The starting design is a 92-residue helical minibinder directed at DNA polymerase-3 subunit chi from Pseudomonadota. All structures and binding effects described here are computed predictions, not experimental findings.

Target sequence: MAETLFYHLERRSLEDVLPGLVEKSLERGWKVLIKCESADRADALDTLLWTFNDGFLPHAQLGDGTASRQPVLITVEEGNPNAAAILFLTGGAVPPDWCGAMASELTRIVLLFDGRDEEALAGARAAWKAAKAGGHEVTYWKESPSGRWEKQA

Starting design: SYVDEIQSAIDQITDDPAEMAEKLKQIMDLLEEFIAESAGTNDELVFVLGHMLKFARKRYRRAKAGMKQDPNMVKGVLRRILRFSKQAIANN

This is the structural model for those sequences.
Amino acid sequence: MAETLFYHLERRSLEDVLPGLVEKSLERGWKVLIKCESADRADALDTLLWTFNDGFLPHAQLGDGTASRQPVLITVEEGNPNAAAILFLTGGAVPPDWCGAMASELTRIVLLFDGRDEEALAGARAAWKAAKAGGHEVTYWKESPSGRWEKQA
Amino acid sequence: SYVDEIQSAIDQITDDPAEMAEKLKQIMDLLEEFIAESAGTNDELVFVLGHMLKFARKRYRRAKAGMKQDPNMVKGVLRRILRFSKQAIANN
Repeated sequence: MAETLFYHLERRSLEDVLPGLVEKSLERGWKVLIKCESADRADALDTLLWTFNDGFLPHAQLGDGTASRQPVLITVEEGNPNAAAILFLTGGAVPPDWCGAMASELTRIVLLFDGRDEEALAGARAAWKAAKAGGHEVTYWKESPSGRWEKQA
Repeated sequence: SYVDEIQSAIDQITDDPAEMAEKLKQIMDLLEEFIAESAGTNDELVFVLGHMLKFARKRYRRAKAGMKQDPNMVKGVLRRILRFSKQAIANN
């Protein structure tokens, strides 16, 4: 069973938030999987992780034959090829089967969605319901006016 | 040294796709040789160079397709990874 966190984005964008969450995950010793809705989006996130600060955050996109060795892997496809402990779902990417083997392999699933986008909000609500029905521990987080993540449920 | 040769090629990258592709190809060839030389000797270095090679290959494919890319971004990322390569050499 994976702990499942829903991050309601309003004030900050995915680009503002995701790199820091990835860094924190790596600091825990976790491999990271990031799932995107499209190849264009995956390419944009790949560039973001190279450029968001002056550090070195090793990462790759799926498809270059080294997936199993990557501490951070970006994908548009199903599966967990780098044996990640944490999965970030971005841009409305399809969640894993909540009752399936992949969901049971993961320690944490984080779904980030644009709370200002009605379609994204509806998708997040549907994913919340499905994750709960699948028996996952689900929490909901929203950015406070001060910029901190606060648990709402 | 490989570090000096890679640095020189990075410094010559321009915003022209054909010229960028030419320099990225030089960098890729140097990285492949450097990785092969370092394999089994310095795993930290091989890890860092492997990521530089992936980045260079992606930028090369885009340049070969005639796509314009920000040369400051491309050079900046390569220089940063090369700095971590130097650290990996010093650590071992």

The binder meets the target with helices 3 and 4. Binder residues F47, V48, H51, F55, V77, I81 and F84 cover a hydrophobic patch formed by target W50, F56 and P58. Beside it, binder K54, K58 and R62 form salt bridges with an acidic region comprising target D43, D46 and D64. Binder M73 rests on target T47, and binder R80 lies along the loop that follows target W50.

## Trial 1: F47V

The mutation F47V, in binder helix 3, reduces predicted binding relative to the starting design. The phenylalanine lies against target F56 and P58, whereas the valine variant cannot be placed reliably on the target. A short, branched side chain probably fails to span the gap to those rings. F47 is kept.

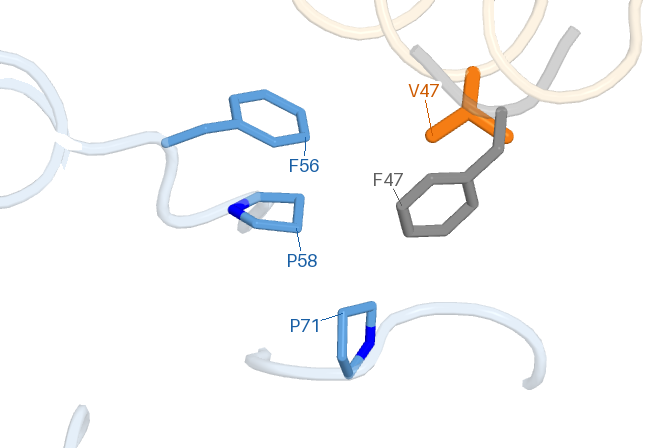
F47V near target F56, P58 and P71, with the old side chain in gray, the new one in orange and target residues in blue. Here and below, any dashes link polar atoms that lie close in one sampled model; some don't hold up in repeat predictions, and the text doesn't count them.

## Trial 2: V77W

Predicted binding is greatly reduced by V77W in helix 4. The valine sits directly against target W50, and with tryptophan in its place no dependable binding arrangement emerges. The likely cause is crowding, since a large indole must enter a space that a small side chain already fills. The starting design remains the running best.

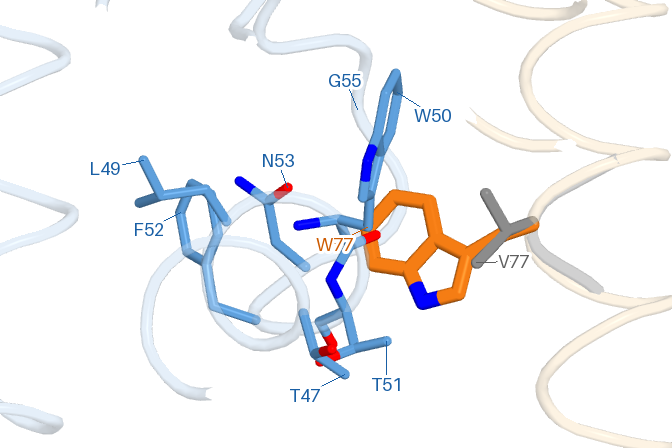
V77W, with the variant overlaid on the earlier pose, beside target T47, W50, T51 and neighboring residues.

## Trial 3: R80K

With R80K in helix 4, predicted binding is greatly improved, and the variant becomes the running best. Arginine lies against target D54 and G55 and hydrogen-bonds to the backbone of target W50. Lysine keeps these contacts and adds hydrogen bonds to the backbone of target N53 and G55. Its compact ammonium group appears to fit among the loop's carbonyl oxygens better than a broad, flat guanidinium. The gain comes even though binder K54 loses its contacts with target D64 and T66.

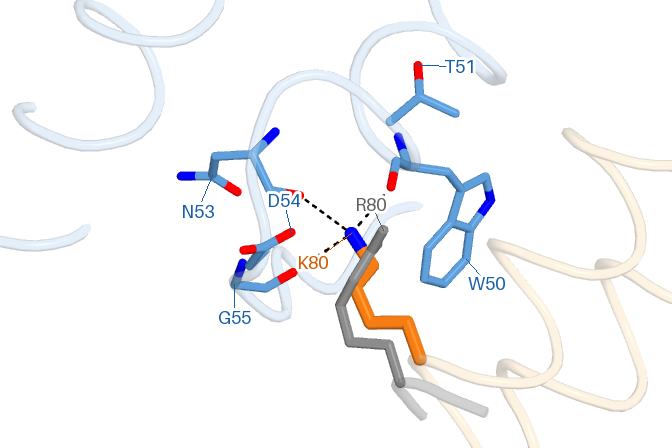
R80K with target W50, T51, N53, D54 and G55.

## Trial 4: K80M

At the same position, K80M sharply reduces predicted binding. Methionine is similar in length to lysine but cannot donate hydrogen bonds to the backbone of target W50, N53 and G55. The variant's placement is too uncertain to assign contacts, but the result suggests that the charged tip matters more than the chain that carries it. K80 stays.

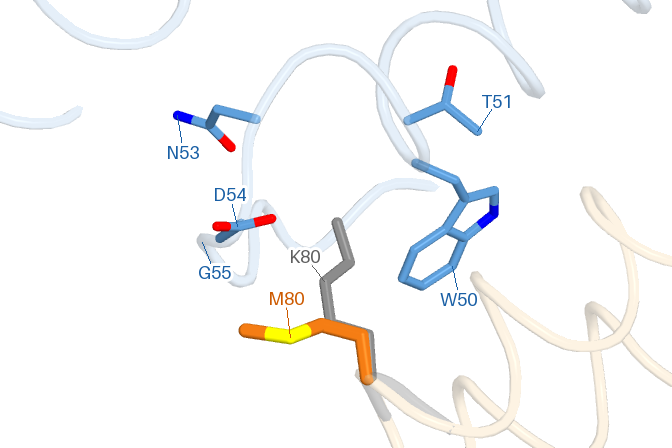
K80M, superimposed on the earlier pose, near target W50, N53, D54 and G55.

## Trial 5: F55E

F55E, in helix 3, reduces predicted binding and is not carried forward. The phenylalanine leans on target W50. Glutamate still touches that residue and hydrogen-bonds to it, but brings a negative charge close to target D46. Binder K58 also loses its links to target D43 and Q61. Repulsion and a smaller nonpolar surface plausibly outweigh the new hydrogen bond.

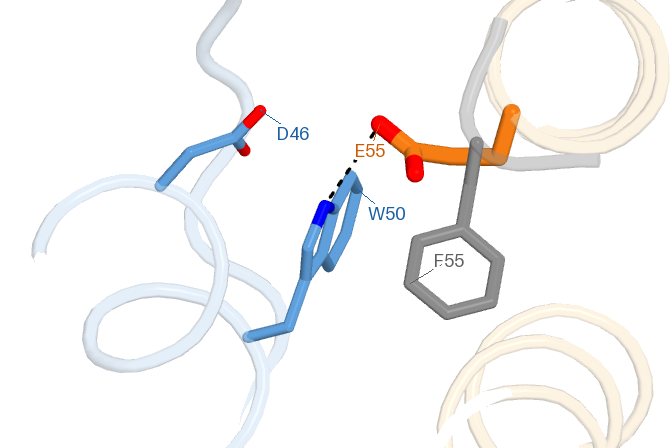
F55E beside target D46 and W50.

## Trial 6: F84K

Predicted binding is essentially unchanged by F84K in helix 4, so the running best keeps F84. The ring covers target G55 and F56, while lysine reaches only F56. Elsewhere, binder K54 regains target D64 and T66, but binder F47 loses contact with target F56 and binder R83 loses a hydrogen bond to the backbone of target D54. These gains and losses may roughly cancel.

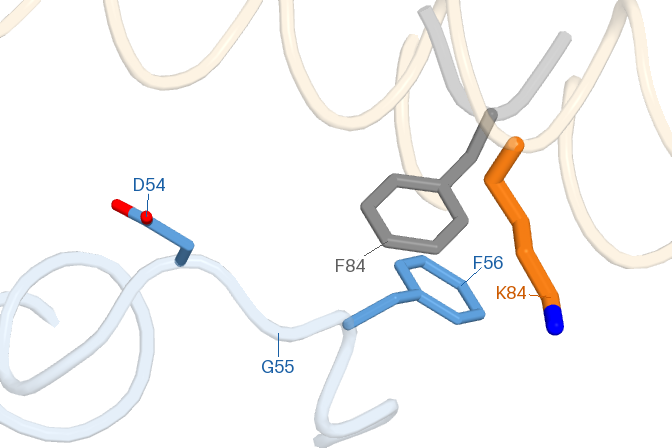
F84K with target D54, G55 and F56.

## Trial 7: F55V

When F55V is introduced in helix 3, predicted binding is reduced. Valine preserves contact with target W50, and binder K54 gains a salt bridge to target D64, so the contacts alone do not explain the decline. Taken with F55E, it suggests that the target tryptophan is better covered by a broad aromatic ring. F55 is retained.

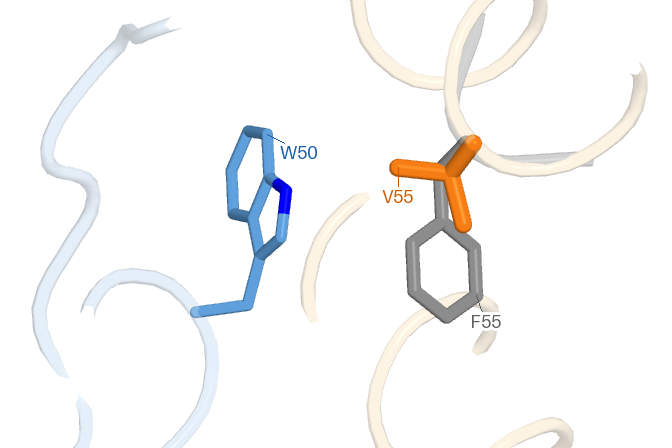
F55V next to target W50.

## Trial 8: H51T

The helix 3 mutation H51T leaves predicted binding greatly reduced. In the running best, histidine touches target W50, F56, P58 and H59 and hydrogen-bonds to target Q70. Threonine retains only W50 and F56. It is probably too short to replace an imidazole that both fills the middle of the site and reaches a polar partner. H51 remains.

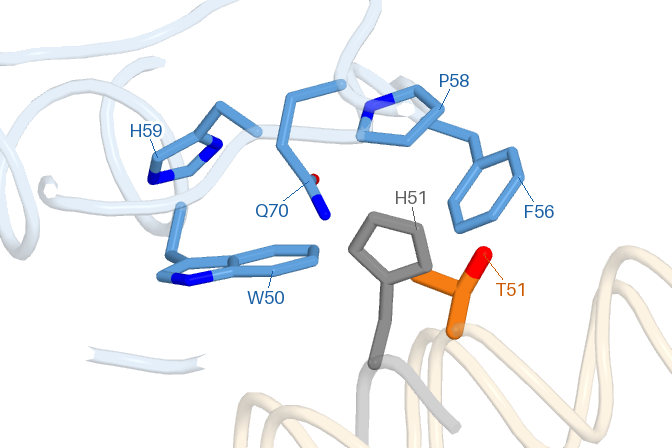
H51T among target W50, F56, P58, H59 and Q70.

## Trial 9: K58Y

Predicted binding is reduced with K58Y in helix 3, and the mutation is dropped. Lysine forms salt bridges with target D43, D46 and D64 and a hydrogen bond with target Q61. Tyrosine touches and hydrogen-bonds to D43 and Q61 but carries no charge. Binder R59 picks up salt bridges to target D43 and D46, which apparently do not make up for removing a cation from the middle of the acidic cluster.

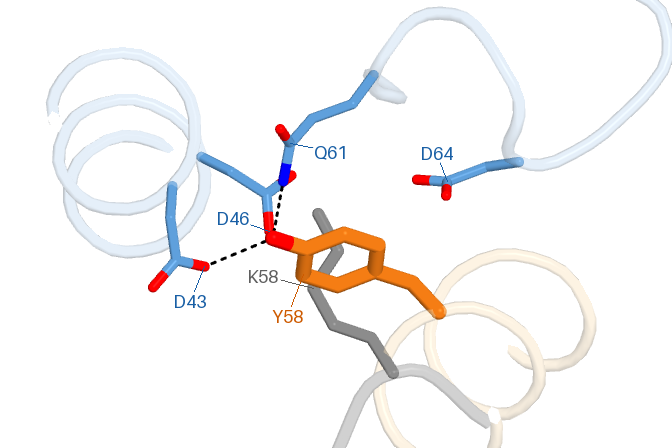
K58Y with target D43, D46, Q61 and D64.

## Trial 10: I81L

I81L, in helix 4, improves predicted binding and joins R80K in the running best. Both side chains sit against target W50 and F56, so no new partner accounts for the gain. Leucine branches farther from the backbone and generally suits a helix better than isoleucine. It may steady the helix or settle more closely against the aromatic rings.

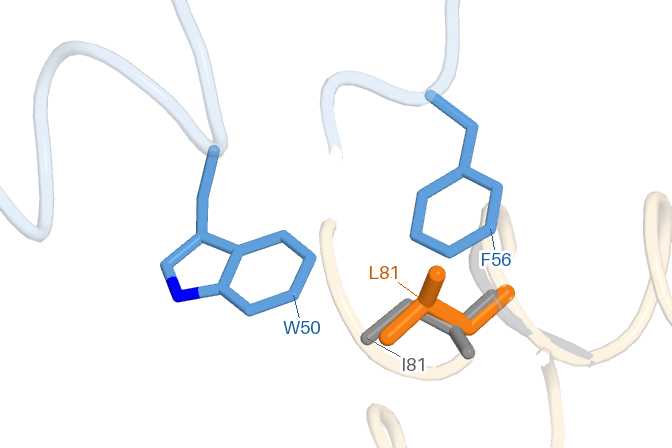
I81L beside target W50 and F56.

## Trial 11: K80V

With K80V in helix 4, predicted binding is greatly reduced against the new running best. No trustworthy bound arrangement is obtained. Valine has neither the reach nor the donor group that lets lysine bond to the backbone of target W50, N53 and G55. As with methionine, loss of those hydrogen bonds is the likely cause, and K80 is kept.

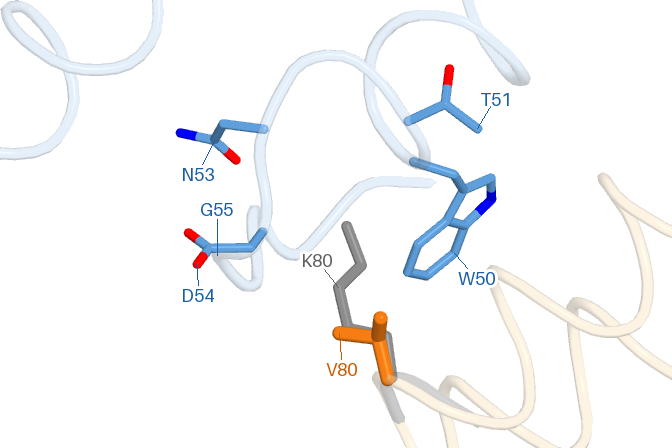
K80V, overlaid on the earlier pose, near target W50, N53, D54 and G55.

## Trial 12: M73N

A large reduction in predicted binding follows M73N in helix 4. Methionine rests on target T47, whereas the shorter, polar asparagine makes no lasting contact with the target. Helix 3 contacts also shift: binder R59 gains a hydrogen bond to target T47, and binder K58 loses its salt bridge to target D46. A long nonpolar side chain may help seat this end of the interface. M73 stays.

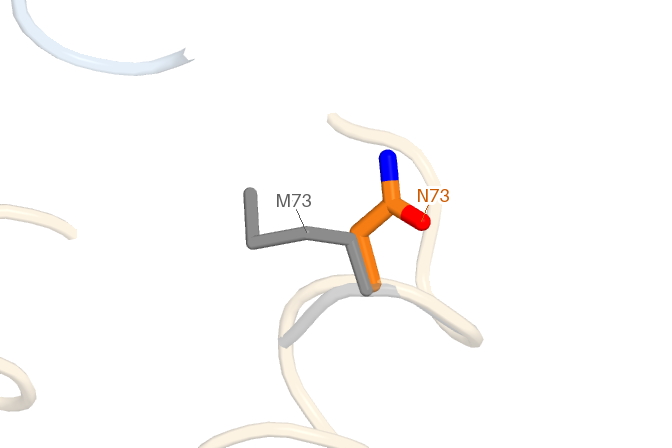
M73N, with the old binder overlaid on the new pose and no target residue close enough to draw.

## Trial 13: F84M

F84M, in helix 4, greatly reduces predicted binding and is set aside. Methionine keeps the ring's contact with target F56 but not with G55, and binder R83 loses its hydrogen bond to the backbone of target D54. F84K shares these losses yet is tolerated, so they cannot be the whole explanation. The difference may lie in the contacts that binder K54 recovers in the lysine variant, or in the neighboring binder L81 present here.

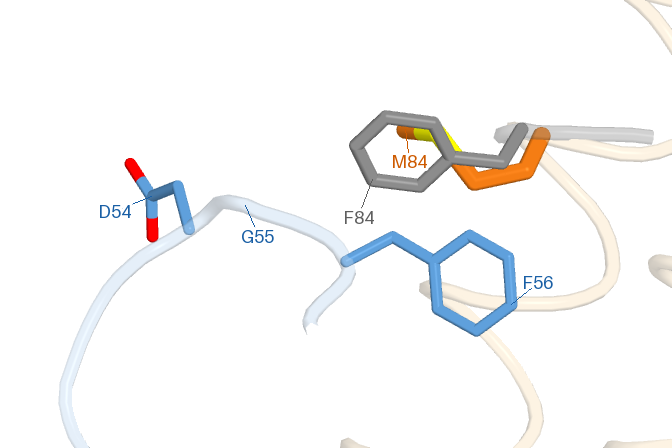
F84M with target D54, G55 and F56.

## Trial 14: F47P

Predicted binding is strongly reduced by F47P in helix 3. Phenylalanine's contacts with target F56 and P58 disappear, and proline finds no stable partner. Farther along the helix, binder K54 loses target A60, and binder K58 loses its bonds to target Q61 and D64. Proline lacks a backbone amide hydrogen, so it may distort the helix as well as remove the aromatic surface. F47 is retained.

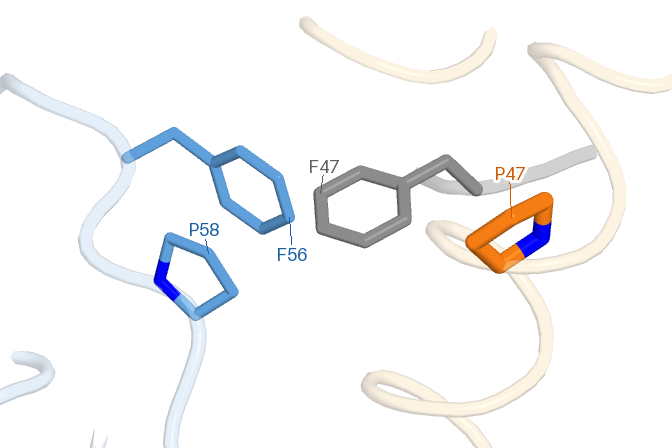
F47P near target F56 and P58.

## Trial 15: K54I

The mutation K54I, in helix 3, greatly improves predicted binding and is carried forward with R80K and I81L. Before the change, lysine touches target A60 and D64 and hydrogen-bonds to the backbone of target H59. Isoleucine gives up that bond and lies against A60, D64 and G65. Binder F47 also reaches target P71, while binder H51 regains its hydrogen bond to target Q70 and loses contact with target W50. The lysine's salt bridge to target D64 comes and goes across earlier variants, which suggests that a close nonpolar fit against this loop is worth more than the charge.

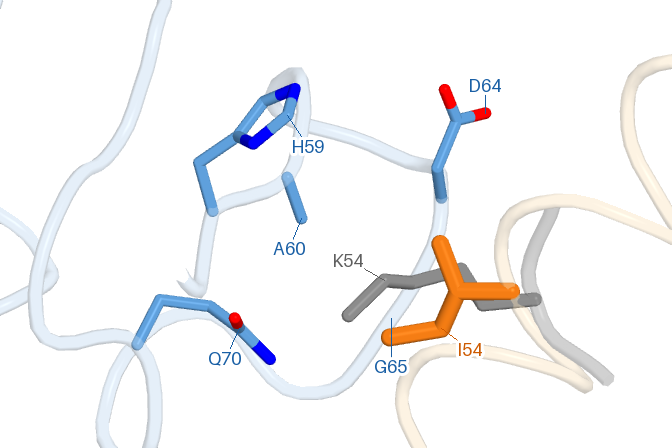
K54I with target H59, A60, D64, G65 and Q70.

## Trial 16: R62K

R62K, in helix 3, leaves predicted binding about the same. Arginine and lysine each form a salt bridge with target D43. In contrast to binder position 80, this site seems indifferent to the shape of the positive group. The running best keeps R62.

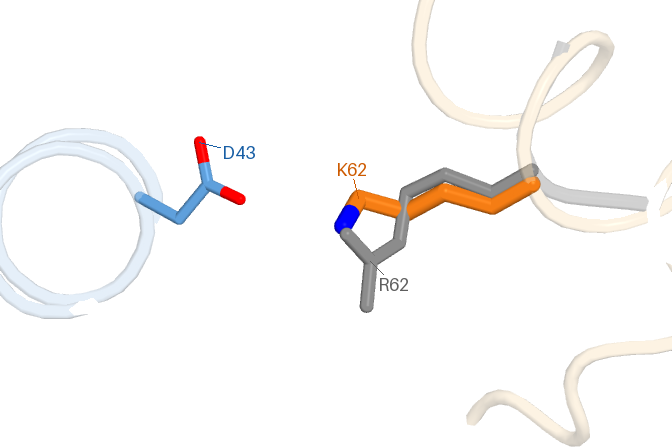
R62K beside target D43.

## Trial 17: F47Y

With F47Y in helix 3, predicted binding is effectively unchanged, and the mutation is not adopted. Tyrosine maintains contact with target F56 and P58 but not P71. Binder H51 also loses target H59, and binder M73 loses target T51, at no evident cost. Set against valine and proline, the result points to the aromatic ring as the useful feature here.

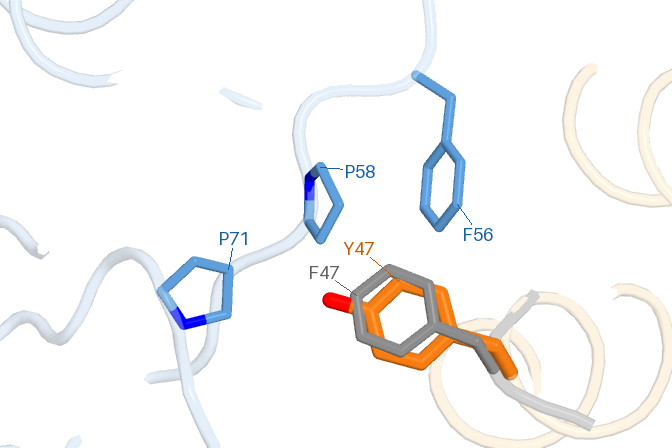
F47Y near target F56, P58 and P71.

## Trial 18: L30D

Predicted binding shows no clear change with L30D in helix 2. Neither leucine nor aspartate makes a persistent contact with the target, which probably explains why so large a chemical change has little effect. The result does not establish whether the binder's own stability is affected. L30 is kept.

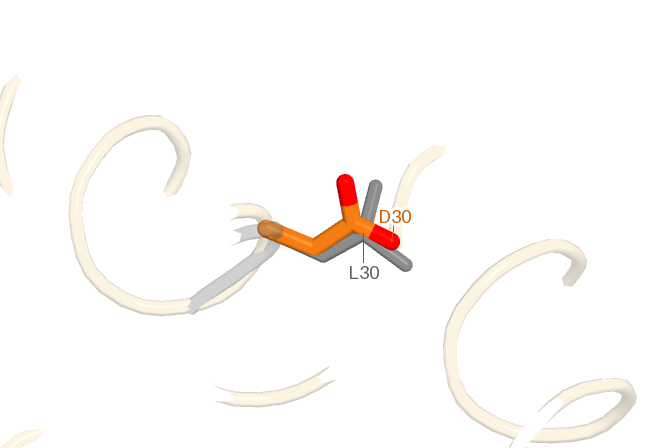
L30D, with no target residue near enough to be shown.

## The final design

The overall best design is the variant from trial 15, which carries K54I, R80K and I81L. Its predicted binding is greatly improved over the start, and its interface is modelled with confidence.

Final design: SYVDEIQSAIDQITDDPAEMAEKLKQIMDLLEEFIAESAGTNDELVFVLGHMLIFARKRYRRAKAGMKQDPNMVKGVLRKLLRFSKQAIANN

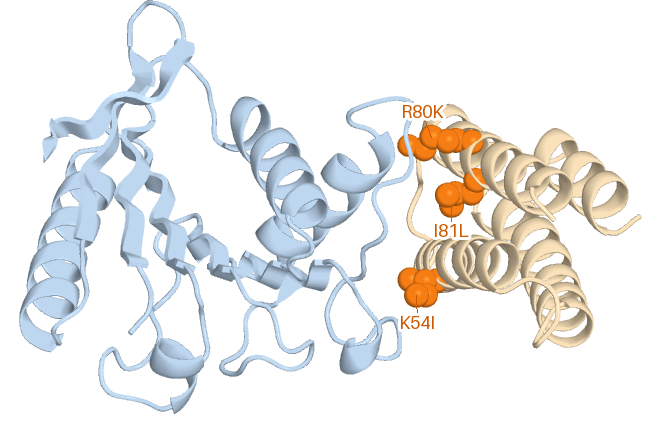
The final complex, with the target in pale blue, the binder in pale orange and the side chains that differ from the start as orange spheres.

## What the target wants from a binder

The predictions favor a closely fitted, largely nonpolar face over target W50, F56 and P58. On the binder, this means phenylalanine or tyrosine at 47, phenylalanine at 55, a small side chain such as valine at 77, and leucine over isoleucine at 81. Histidine at 51 combines packing with a hydrogen bond to target Q70. Phenylalanine serves at 84, where lysine is tolerated in the one background tried. At the edges, binder I54 suits the loop around target A60 and G65, and binder M73 reaches target T47 and T51.

Positive charge is favored at specific binder positions: lysine at 80 for the backbone of target W50, N53 and G55, lysine at 58 for target D43, D46 and D64, and either arginine or lysine at 62 for target D43.

The predictions disfavor nonpolar replacements at binder position 80, tyrosine in place of the charge at 58, an acid at 55, tryptophan's bulk at 77, methionine at 84 and proline at 47. They also weigh against shortening the side chains at 47, 51, 55 and 73, even where some contact with the target survives.